The target was L-rhamnose mutarotase from the Terrabacteria group.

Target sequence: MQRILSRTRLRAGREHEYDQTHATIPPELAERLRGAGVANWSIWRDGQDLVHLIEVEDYRAMRRSLADDPVNAAWQDVINPLLEADDDYSGNDDGVPLVWTLEGQA

Starting antibody Fv, with VH and VL each numbered sequentially: VH: QVQLVQSGAEVKKPGASVKVSCKASGYTYKEHAINWMRQAPGQGLEWMGWILPRSGATKYADKFQGRVTFTLDTSISTAYMELSRLRSDDTAVYYCARFDKRLGAFDYWGQGTLVTVSS VL: DVVMTQSPLSLPVTLGQPASISCRSSQSLDFLPGITFLHWYLQKPGQSPQLLIYKVSNRFSGVPDRFSGSGSGTDFTLKISRVEAEDVGVYYCMQNLHYPITFGQGTKLEIK

Predicted starting complex, target first:
């Protein structure tokens, strides 16, 4: 199980619209996330910045499996217009580098 | 103009493997998943899975998991489907098809590849 | 698996007459308002399938306006207002909201 930190950024003035739009997601998308090995996905918003904490079996594999999923594509068509840049489903990174954890400390 | 050209017909014995190619042209190869379907003689269509040329990501239908492998040669815009441990009920025409995520559908199909499995 | 049930399975039609094909799914195919993952394909004799209608009612490029699709939820219909000789073949509905992607059994349209 990996814990991945990722960032996206909203276009200015779209913060309230994002909160309302992403308050829930369609159950079919939630099932696609679970089927791709996602155990949990939390999103925090600080102004225009979105911080994602993703608990997933294999982050790169998850991104790749959803990249051409038609349900995810339909959802991205709703969300991506609110973002400065589209969310990246290429599977080519591991998110924000982890520096330290208390549980990893002896 | 979008085109998918598949490799020629194959005759195989039970227990063998087959590898079908699908060469794409006329579009930006990495932007569209390639899906694989098959059609047994006189029967309907059955989805086998997809591969995304951008990243090599795959999705396999559970029925084929463990027997099918999708691969790519991006340098020649070609996708491959390999099906192993062939049985007589794998006799079918195998199709590749391009997925367009804006349409949400398969917009262009290859010509099909007949694979005959007989003892 | 989502079962896609077409009727009729065989459809003899006189040239110039209308035709109607039904497709029912075992689960709803509605995802978001105005977005339903039901599509129609035609496989002409000796050819590979070709896209006719995507997301219920949208004609693919080059598809004549005599083809139309409708429906929602679990019940869908493809209509041909005036059948022409080139319309002969097997019509399939397909859903891709739920994995695995599944097709109907096909409806063979023939000129009477």
């Amino acid at each position: 199980m990996q814990r991945i930190l990722s960032r996206t950024r909203l276009r200015a003035g779209r913060e309230h619209e994002y909160d309302q739009t992403h308050a829930t997601i369609p159950p079919e998308l939630a099932e696609r996330l679970r089927g791709a090995g996602v155990a949990n996905w939390s999103i925090w918003r600080d102004g225009q910045d979105l911080v994602h904490l993703i608990e997933v079996e294999d982050y790169r594999a998850m991104r790749r499996s959803l990249a051409d999923d038609p349900v995810n594509a339909a959802w991205q068509d709703v969300i991506n217009p609110l973002l400065e840049a589209d969310d990246d489903y290429s599977g080519n990174d591991d998110g924000v580098p982890l520096v330290w954890t208390l549980e990893g400390q002896a | 103009q979008v085109q998918l050209v598949q490799s020629g017909a194959e005759v195989k014995k039970p227990g063998a493997s087959v590898k079908v190619s699908c060469k794409a042209s006329g579009y930006t190869y990495k932007e569209h998943a390639i899906n694989w379907m098959r059609q047994a003689p006189g029967q309907g269509l059955e989805w086998m899975g997809w591969i995304l040329p951008r990243s090599g990501a795959t999705k396999y239908a559970d029925k084929f998991q463990g027997r099918v492998t999708f691969t790519l040669d991006t340098s020649i815009s070609t996708a491959y489907m390999e099906l192993s441990r062939l049985r007589s009920d794998d006799t079918a025409v195998y199709y590749c098809a391009r997925f367009d995520k804006r349409l949400g559908a398969f917009d262009y199909w290859g010509q099909g590849t007949l694979v005959t499995v007989s003892s | 698996d989502v079962v896609m049930t077409q009727s009729p399975l065989s459809l003899p039609v006189t040239l110039g007459q209308p035709a109607s094909i039904s497709c029912r799914s075992s689960q709803s195919l509605d995802f978001l308002p105005g977005i339903t993952f039901l599509h129609w394909y035609l496989q002409k004799p000796g050819q590979s399938p070709q896209l006719l209608i995507y997301k219920v009612s949208n004609r693919f490029s080059g598809v004549p306006d005599r083809f139309s699709g409708s429906g929602s939820g679990t019940d869908f219909t493809l209509k041909i207002s005036r059948v022409e000789a080139e319309d002969v073949g097997v019509y399939y509905c397909m859903q891709n909201l739920h994995y695995p992607i599944t097709f109907g059994q096909g409806t063979k349209l023939e000129i009477k």

All structures and effects on binding described here were computational predictions, not measurements.

## Variant 1: VH 102 and VL 97

The first variant combined R to K at position 102 of VH (CDR-H3) with L to R at position 97 of VL (CDR-L3). The starting design, which served as the baseline, had no reliable placement on the target, so neither old residue had known partners. When the pair was introduced, predicted binding declined. One mutation kept a positive charge and the other added one, but the complex remained too uncertain to explain the loss. Both were dropped.

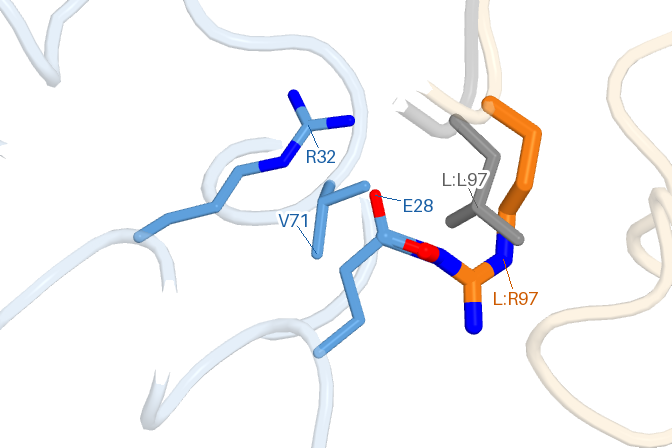
L to R at VL position 97, with the old side chain in gray, the new one in orange and target E28, R32 and V71 in blue. Throughout, dashed lines are the polar contacts of just the one model drawn; the text follows the consensus of the predictions, so the two can differ.

## Variant 2: VH 101 and VL 31

K to F at position 101 of VH (CDR-H3) came with F to I at position 31 of VL (CDR-L1), again at sites with unknown contacts. The prediction was that, should both be made, recognition of the target would deteriorate. One loop traded a charge for a ring and the other lost a ring, but no trustworthy pose showed which mattered. The baseline stood.

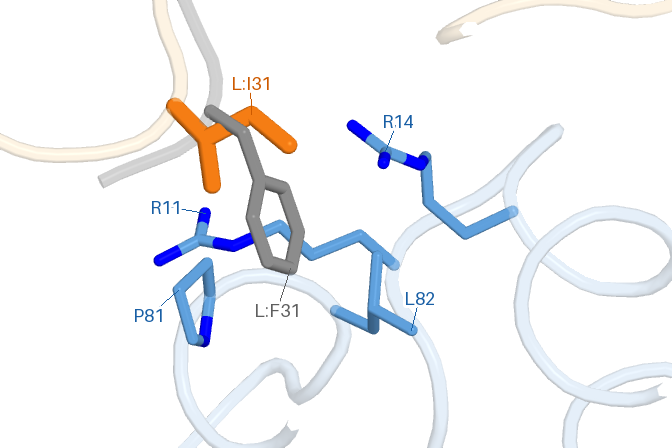
F to I at VL position 31, with the old binder laid onto the new pose and target R11, R14, P81 and L82 drawn.

## Variant 3: VH 52 and VL 37

L to N at position 52 of VH (CDR-H2) and F to Y at position 37 of VL (CDR-L1) replaced two hydrophobic residues whose partners were undefined. The computed verdict was an impaired binder, and neither mutation was kept. Both added polar groups, which are costly to bury without a hydrogen bond, but the unsettled pose could not confirm that explanation.

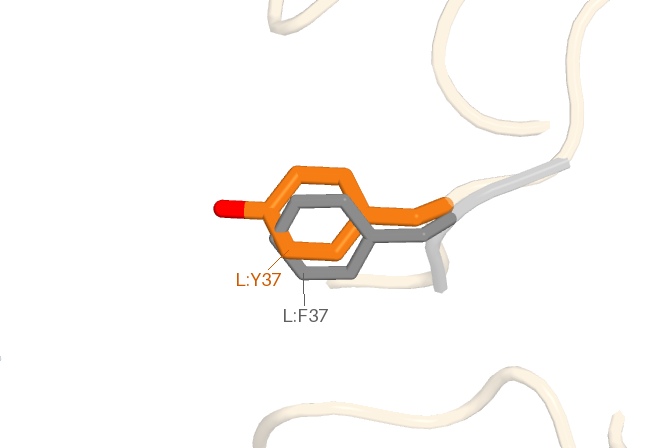
F to Y at VL position 37, with the old binder laid onto the new pose and no target residue near enough to draw.

## Variant 4: VL 32 and VL 99

This variant carried L to N at position 32 (CDR-L1) and Y to F at position 99 (CDR-L3), both in VL and both without assignable contacts. In the modelled complex, it bound less favorably than the baseline and was set aside. Its placement was also doubtful, so the loss could not be traced to either the added amide or the missing hydroxyl.

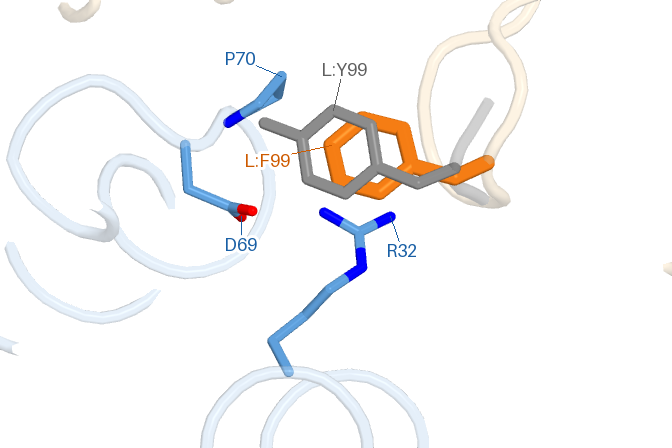
Y to F at VL position 99, with target R32, D69 and P70.

## Variant 5: VH 54 and VL 97

R to Y at position 54 of VH (CDR-H2) was paired with L to R at position 97 of VL. What the old residues touched was unknown. With these mutations in the baseline, predicted binding fell, and neither was retained. No dependable pose emerged. Both variants with R at VL 97 had now lost ground, but each included a second mutation, so that arginine could not be singled out.

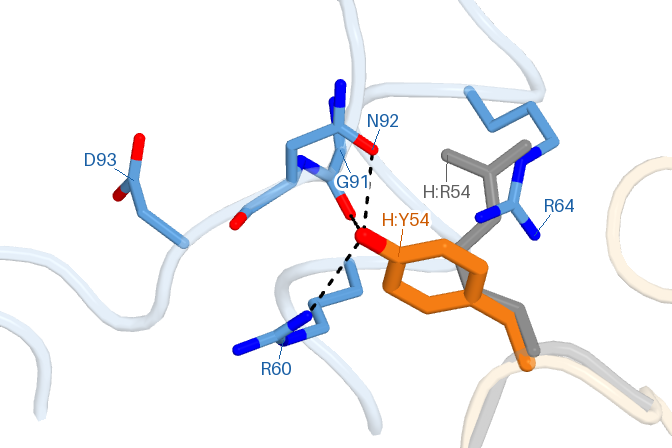
R to Y at VH position 54, with the old binder laid onto the new pose and target R60, R64, G91, N92 and D93 drawn.

## Variant 6: VH 55 and VL 32

S to R at position 55 of VH (CDR-H2) and L to K at position 32 of VL put long, positive side chains at two sites with no established partners. Were both made, recognition was expected to worsen. The binding geometry stayed unresolved and offered no reason, and the starting design remained the baseline.

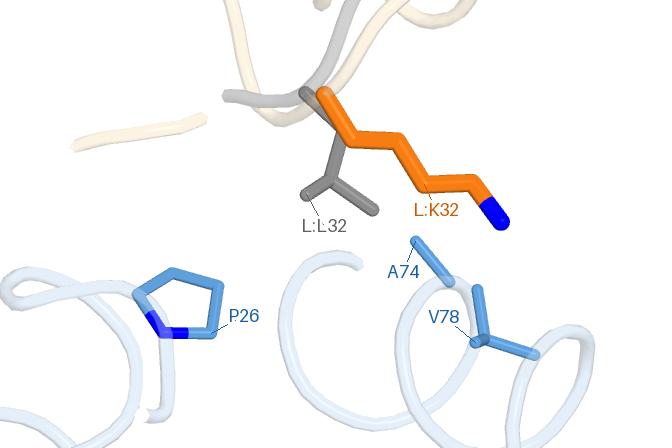
L to K at VL position 32, with target P26, A74 and V78.

## Variant 7: VH 57

A to K at position 57 of VH (CDR-H2) was made alone, replacing a methyl group whose surroundings on the target were uncertain. The predicted verdict was an improved binder. The antibody now took up a well-defined pose, in which VH K57 hydrogen-bonded to the backbone of target G35 and lay against target S65. Lysine probably helped by reaching a backbone carbonyl with its amino group, which the alanine side chain could not do. This variant became the baseline.

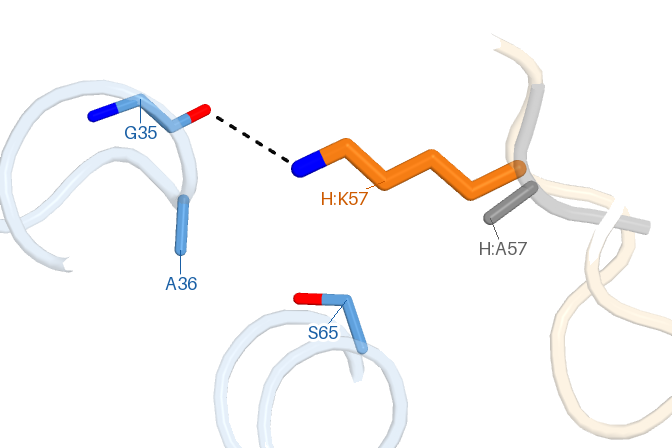
A to K at VH position 57, with the old binder laid onto the new pose and target G35, A36 and S65 drawn.

## Variant 8: VL 98

H to D at position 98 of VL (CDR-L3) replaced a ring that rested against target E28. As modelled, the variant bound far less favorably than the baseline and was rejected. It could no longer be placed reliably. A likely cause was that aspartate both removed the ring's packing and brought a negative charge close to the target's glutamate.

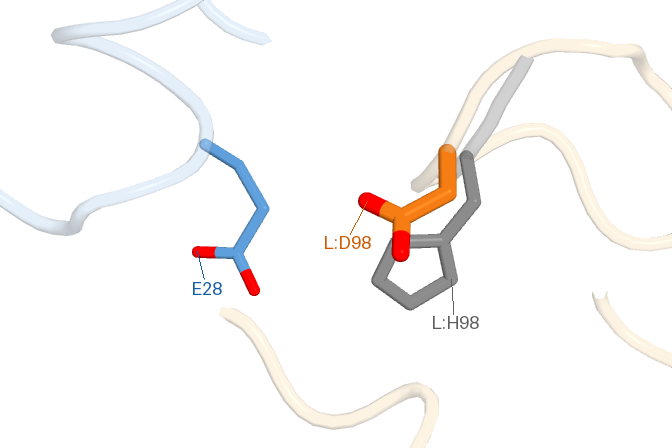
H to D at VL position 98, with target E28.

## Variant 9: VH 54 and VH 104

Two VH mutations came together, R to E at position 54 and G to E at position 104 (CDR-H3). VH R54 had packed against target R64 and formed a salt bridge with target D68, while VH G104 only grazed target P70. When both glutamates were introduced, predicted binding dropped sharply and the defined pose was lost. Charge reversal beside target D68 was a plausible cause, although a new side chain at VH 104 might also have crowded the interface or reshaped the loop. Neither was kept.

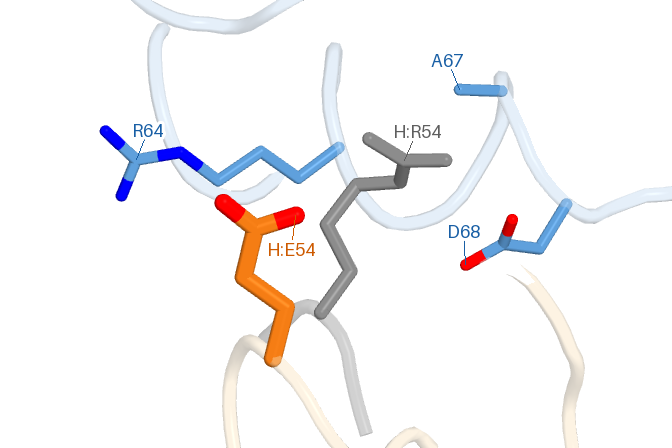
R to E at VH position 54, with the variant laid onto the earlier pose and target R64, A67 and D68 drawn.

## Variant 10: VH 54

R to K at position 54 of VH changed only the arginine that contacted target R64 and D68. The forecast was that, should this mutation be made, recognition would deteriorate severely, so the baseline was unchanged. The variant had no secure pose even though it kept the positive charge. Charge alone was apparently insufficient: arginine's flat guanidinium group reaches farther than lysine's amine, offers a surface for packing and can engage both oxygens of a carboxylate.

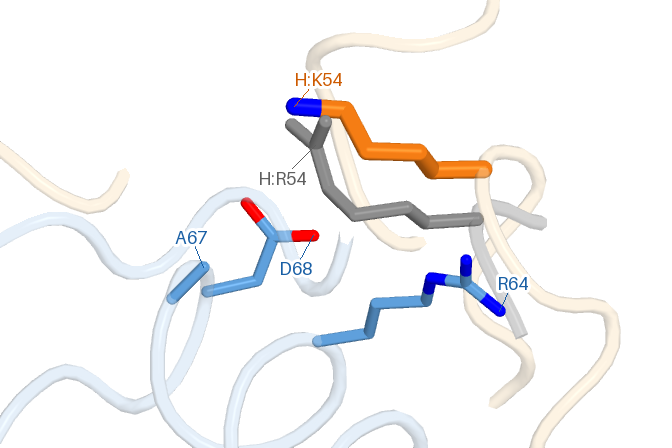
R to K at VH position 54, with target R64, A67 and D68.

## Variant 11: VH 57 and VL 37

K to I at position 57 of VH accompanied F to W at position 37 of VL. The lysine had bonded to the backbone of target G35 and touched target S65, and the phenylalanine had sat against target P70 and V71. The computed verdict was a greatly impaired binder with no reliable placement, and the pair was discarded. Isoleucine's side chain could not donate the hydrogen bond, and tryptophan may have been too bulky for its site. Either could have accounted for the loss.

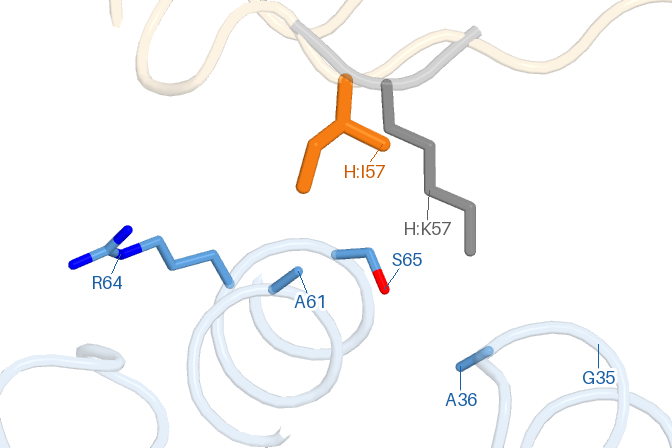
K to I at VH position 57, with target G35, A36, A61, R64 and S65.

## Variant 12: VH 55 and VH 99

S to V at position 55 was combined with F to N at position 99 (CDR-H3), both in VH. The serine had just brushed target R64, and the phenylalanine had packed against target P70. In the predicted complex, this variant bound far more favorably than the baseline, and both mutations were carried forward.

VH V55 nestled against target A61, R64 and S65, whereas VH N99 made only glancing contact with target D68 and P70. Elsewhere, VH R54 gained packing against target D68 as VH L52 lost it, and VL F31 reached target W75. Valine may have covered the helix surface better, or removing the large ring may have let the loops settle. The paired change did not separate these possibilities.

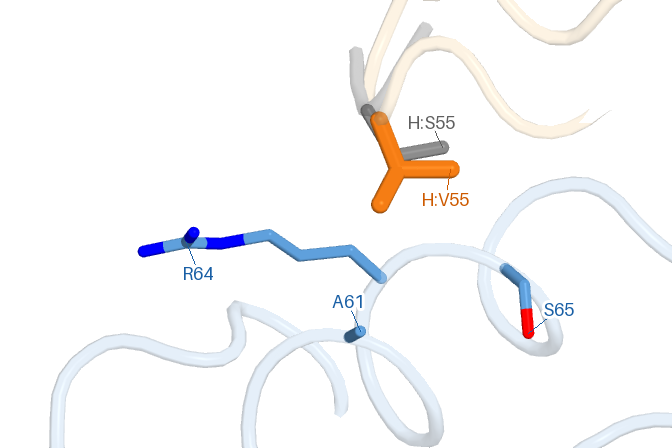
S to V at VH position 55, with target A61, R64 and S65.

## Variant 13: VH 99 and VL 35

N to L at position 99 of VH came with I to V at position 35 of VL (CDR-L1). The asparagine had skimmed target D68 and P70, and the isoleucine had leaned on target A74. When these mutations entered the baseline, predicted binding improved, and both were adopted.

VH L99 restored packing against target P70, while VL V35 scarcely reached target A74 and VH K101 lost its packing against target A73. Leucine plausibly gave the proline a nonpolar partner without the bulk of phenylalanine, though the shorter VL side chain could also have contributed.

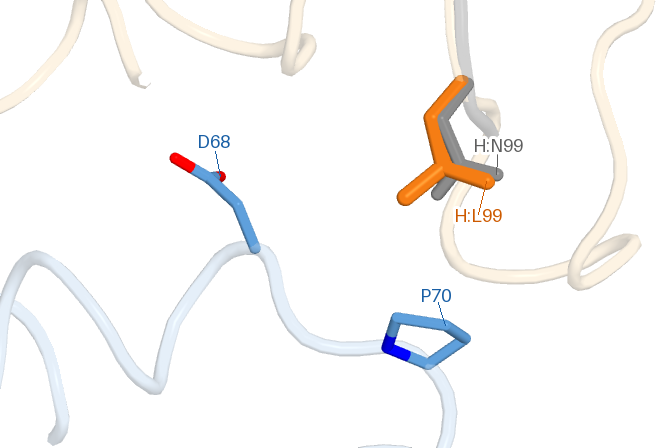
N to L at VH position 99, with target D68 and P70.

## Variant 14: VH 30 and VH 55

K to T at position 30 (CDR-H1) and V to A at position 55 were made together in VH. The lysine had made only marginal contact with target D68, while the valine had covered target A61, R64 and S65. Were both made, recognition was predicted to continue about unaltered, so the baseline was retained.

VH T30 remained at the fringe of target D68. VH A55 still met target R64 and S65 but not A61, and VH R54 lost its packing against target D68. Unless the two mutations offset each other, a methyl group seemed to supply most of what VH 55 needed.

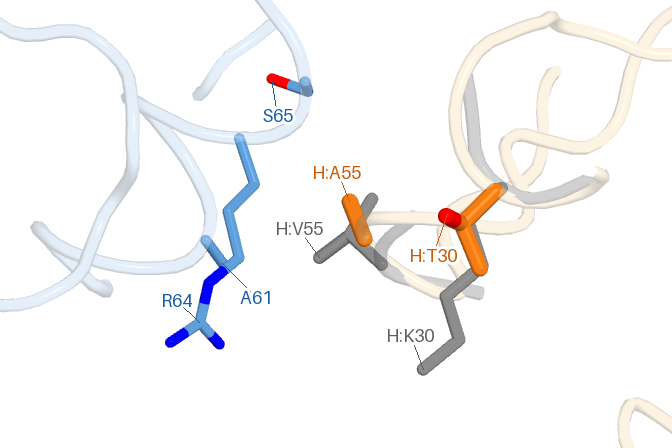
V to A at VH position 55 and K to T at VH position 30, with target A61, R64 and S65.

## Variant 15: VL 37

F to A at position 37 of VL, made alone, replaced the ring that lay against target P70 and V71. In the computed complex, the variant bound far less favorably than the baseline and was not kept. VL A37 had no consistent contact with the target, and VL F31 lost its packing against target W75. New contacts from VH K101 to target A73 and from VL L32 to target A74 did not compensate. The ring probably both covered a hydrophobic patch and helped position the rest of CDR-L1.

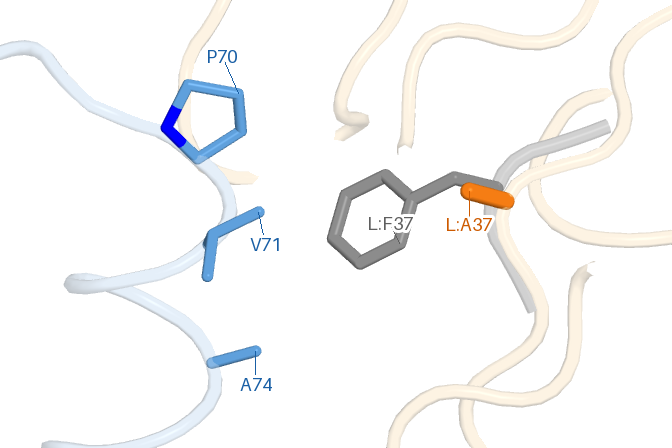
F to A at VL position 37, with target P70, V71 and A74.

## What the predictions favored

The best design was variant 13, predicted to bind far better than the start. It carried S to V at position 55, A to K at position 57 and F to L at position 99 in VH, together with I to V at position 35 in VL.

Final sequence: VH: QVQLVQSGAEVKKPGASVKVSCKASGYTYKEHAINWMRQAPGQGLEWMGWILPRVGKTKYADKFQGRVTFTLDTSISTAYMELSRLRSDDTAVYYCARLDKRLGAFDYWGQGTLVTVSS VL: DVVMTQSPLSLPVTLGQPASISCRSSQSLDFLPGVTFLHWYLQKPGQSPQLLIYKVSNRFSGVPDRFSGSGSGTDFTLKISRVEAEDVGVYYCMQNLHYPITFGQGTKLEIK

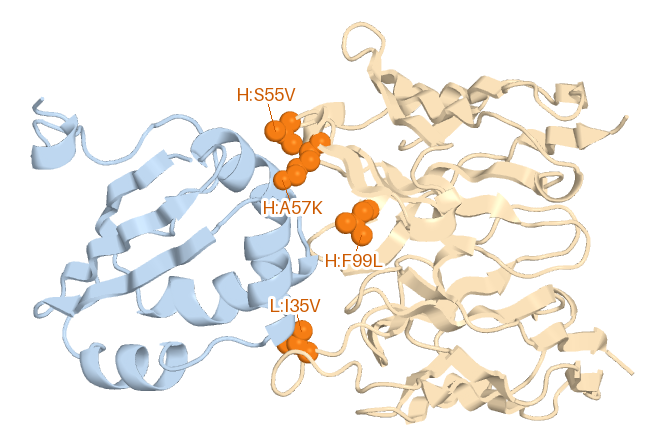
The whole final complex, with the target in pale blue, the binder in pale orange and side chains that differ from the start as orange spheres.

In VH, the predictions favored long, basic side chains with specific partners: R54 for its salt bridge to target D68, and K57 for its hydrogen bond to the backbone of target G35. Single mutations supported both. Paired mutations suggested a small nonpolar residue at VH 55, against target R64 and S65, and leucine at VH 99, against target P70.

In VL, single mutations supported two rings, F37 on target P70 and V71 and H98 on target E28. Other contacts in the final model were never tested in isolation. VL F31 and L32 covered a hydrophobic surface around target P26 and W75, and target R32 was held by the backbones of VL N96 and L97 and by packing from VL Y99. VH L52 lay against target S65, VH K101 bonded to the backbone of target A67, and VH R102 formed a salt bridge with target D77.

The predictions most clearly disfavored an acid at VL 98, removal of the ring at VL 37, and replacement of the arginine at VH 54, even by lysine.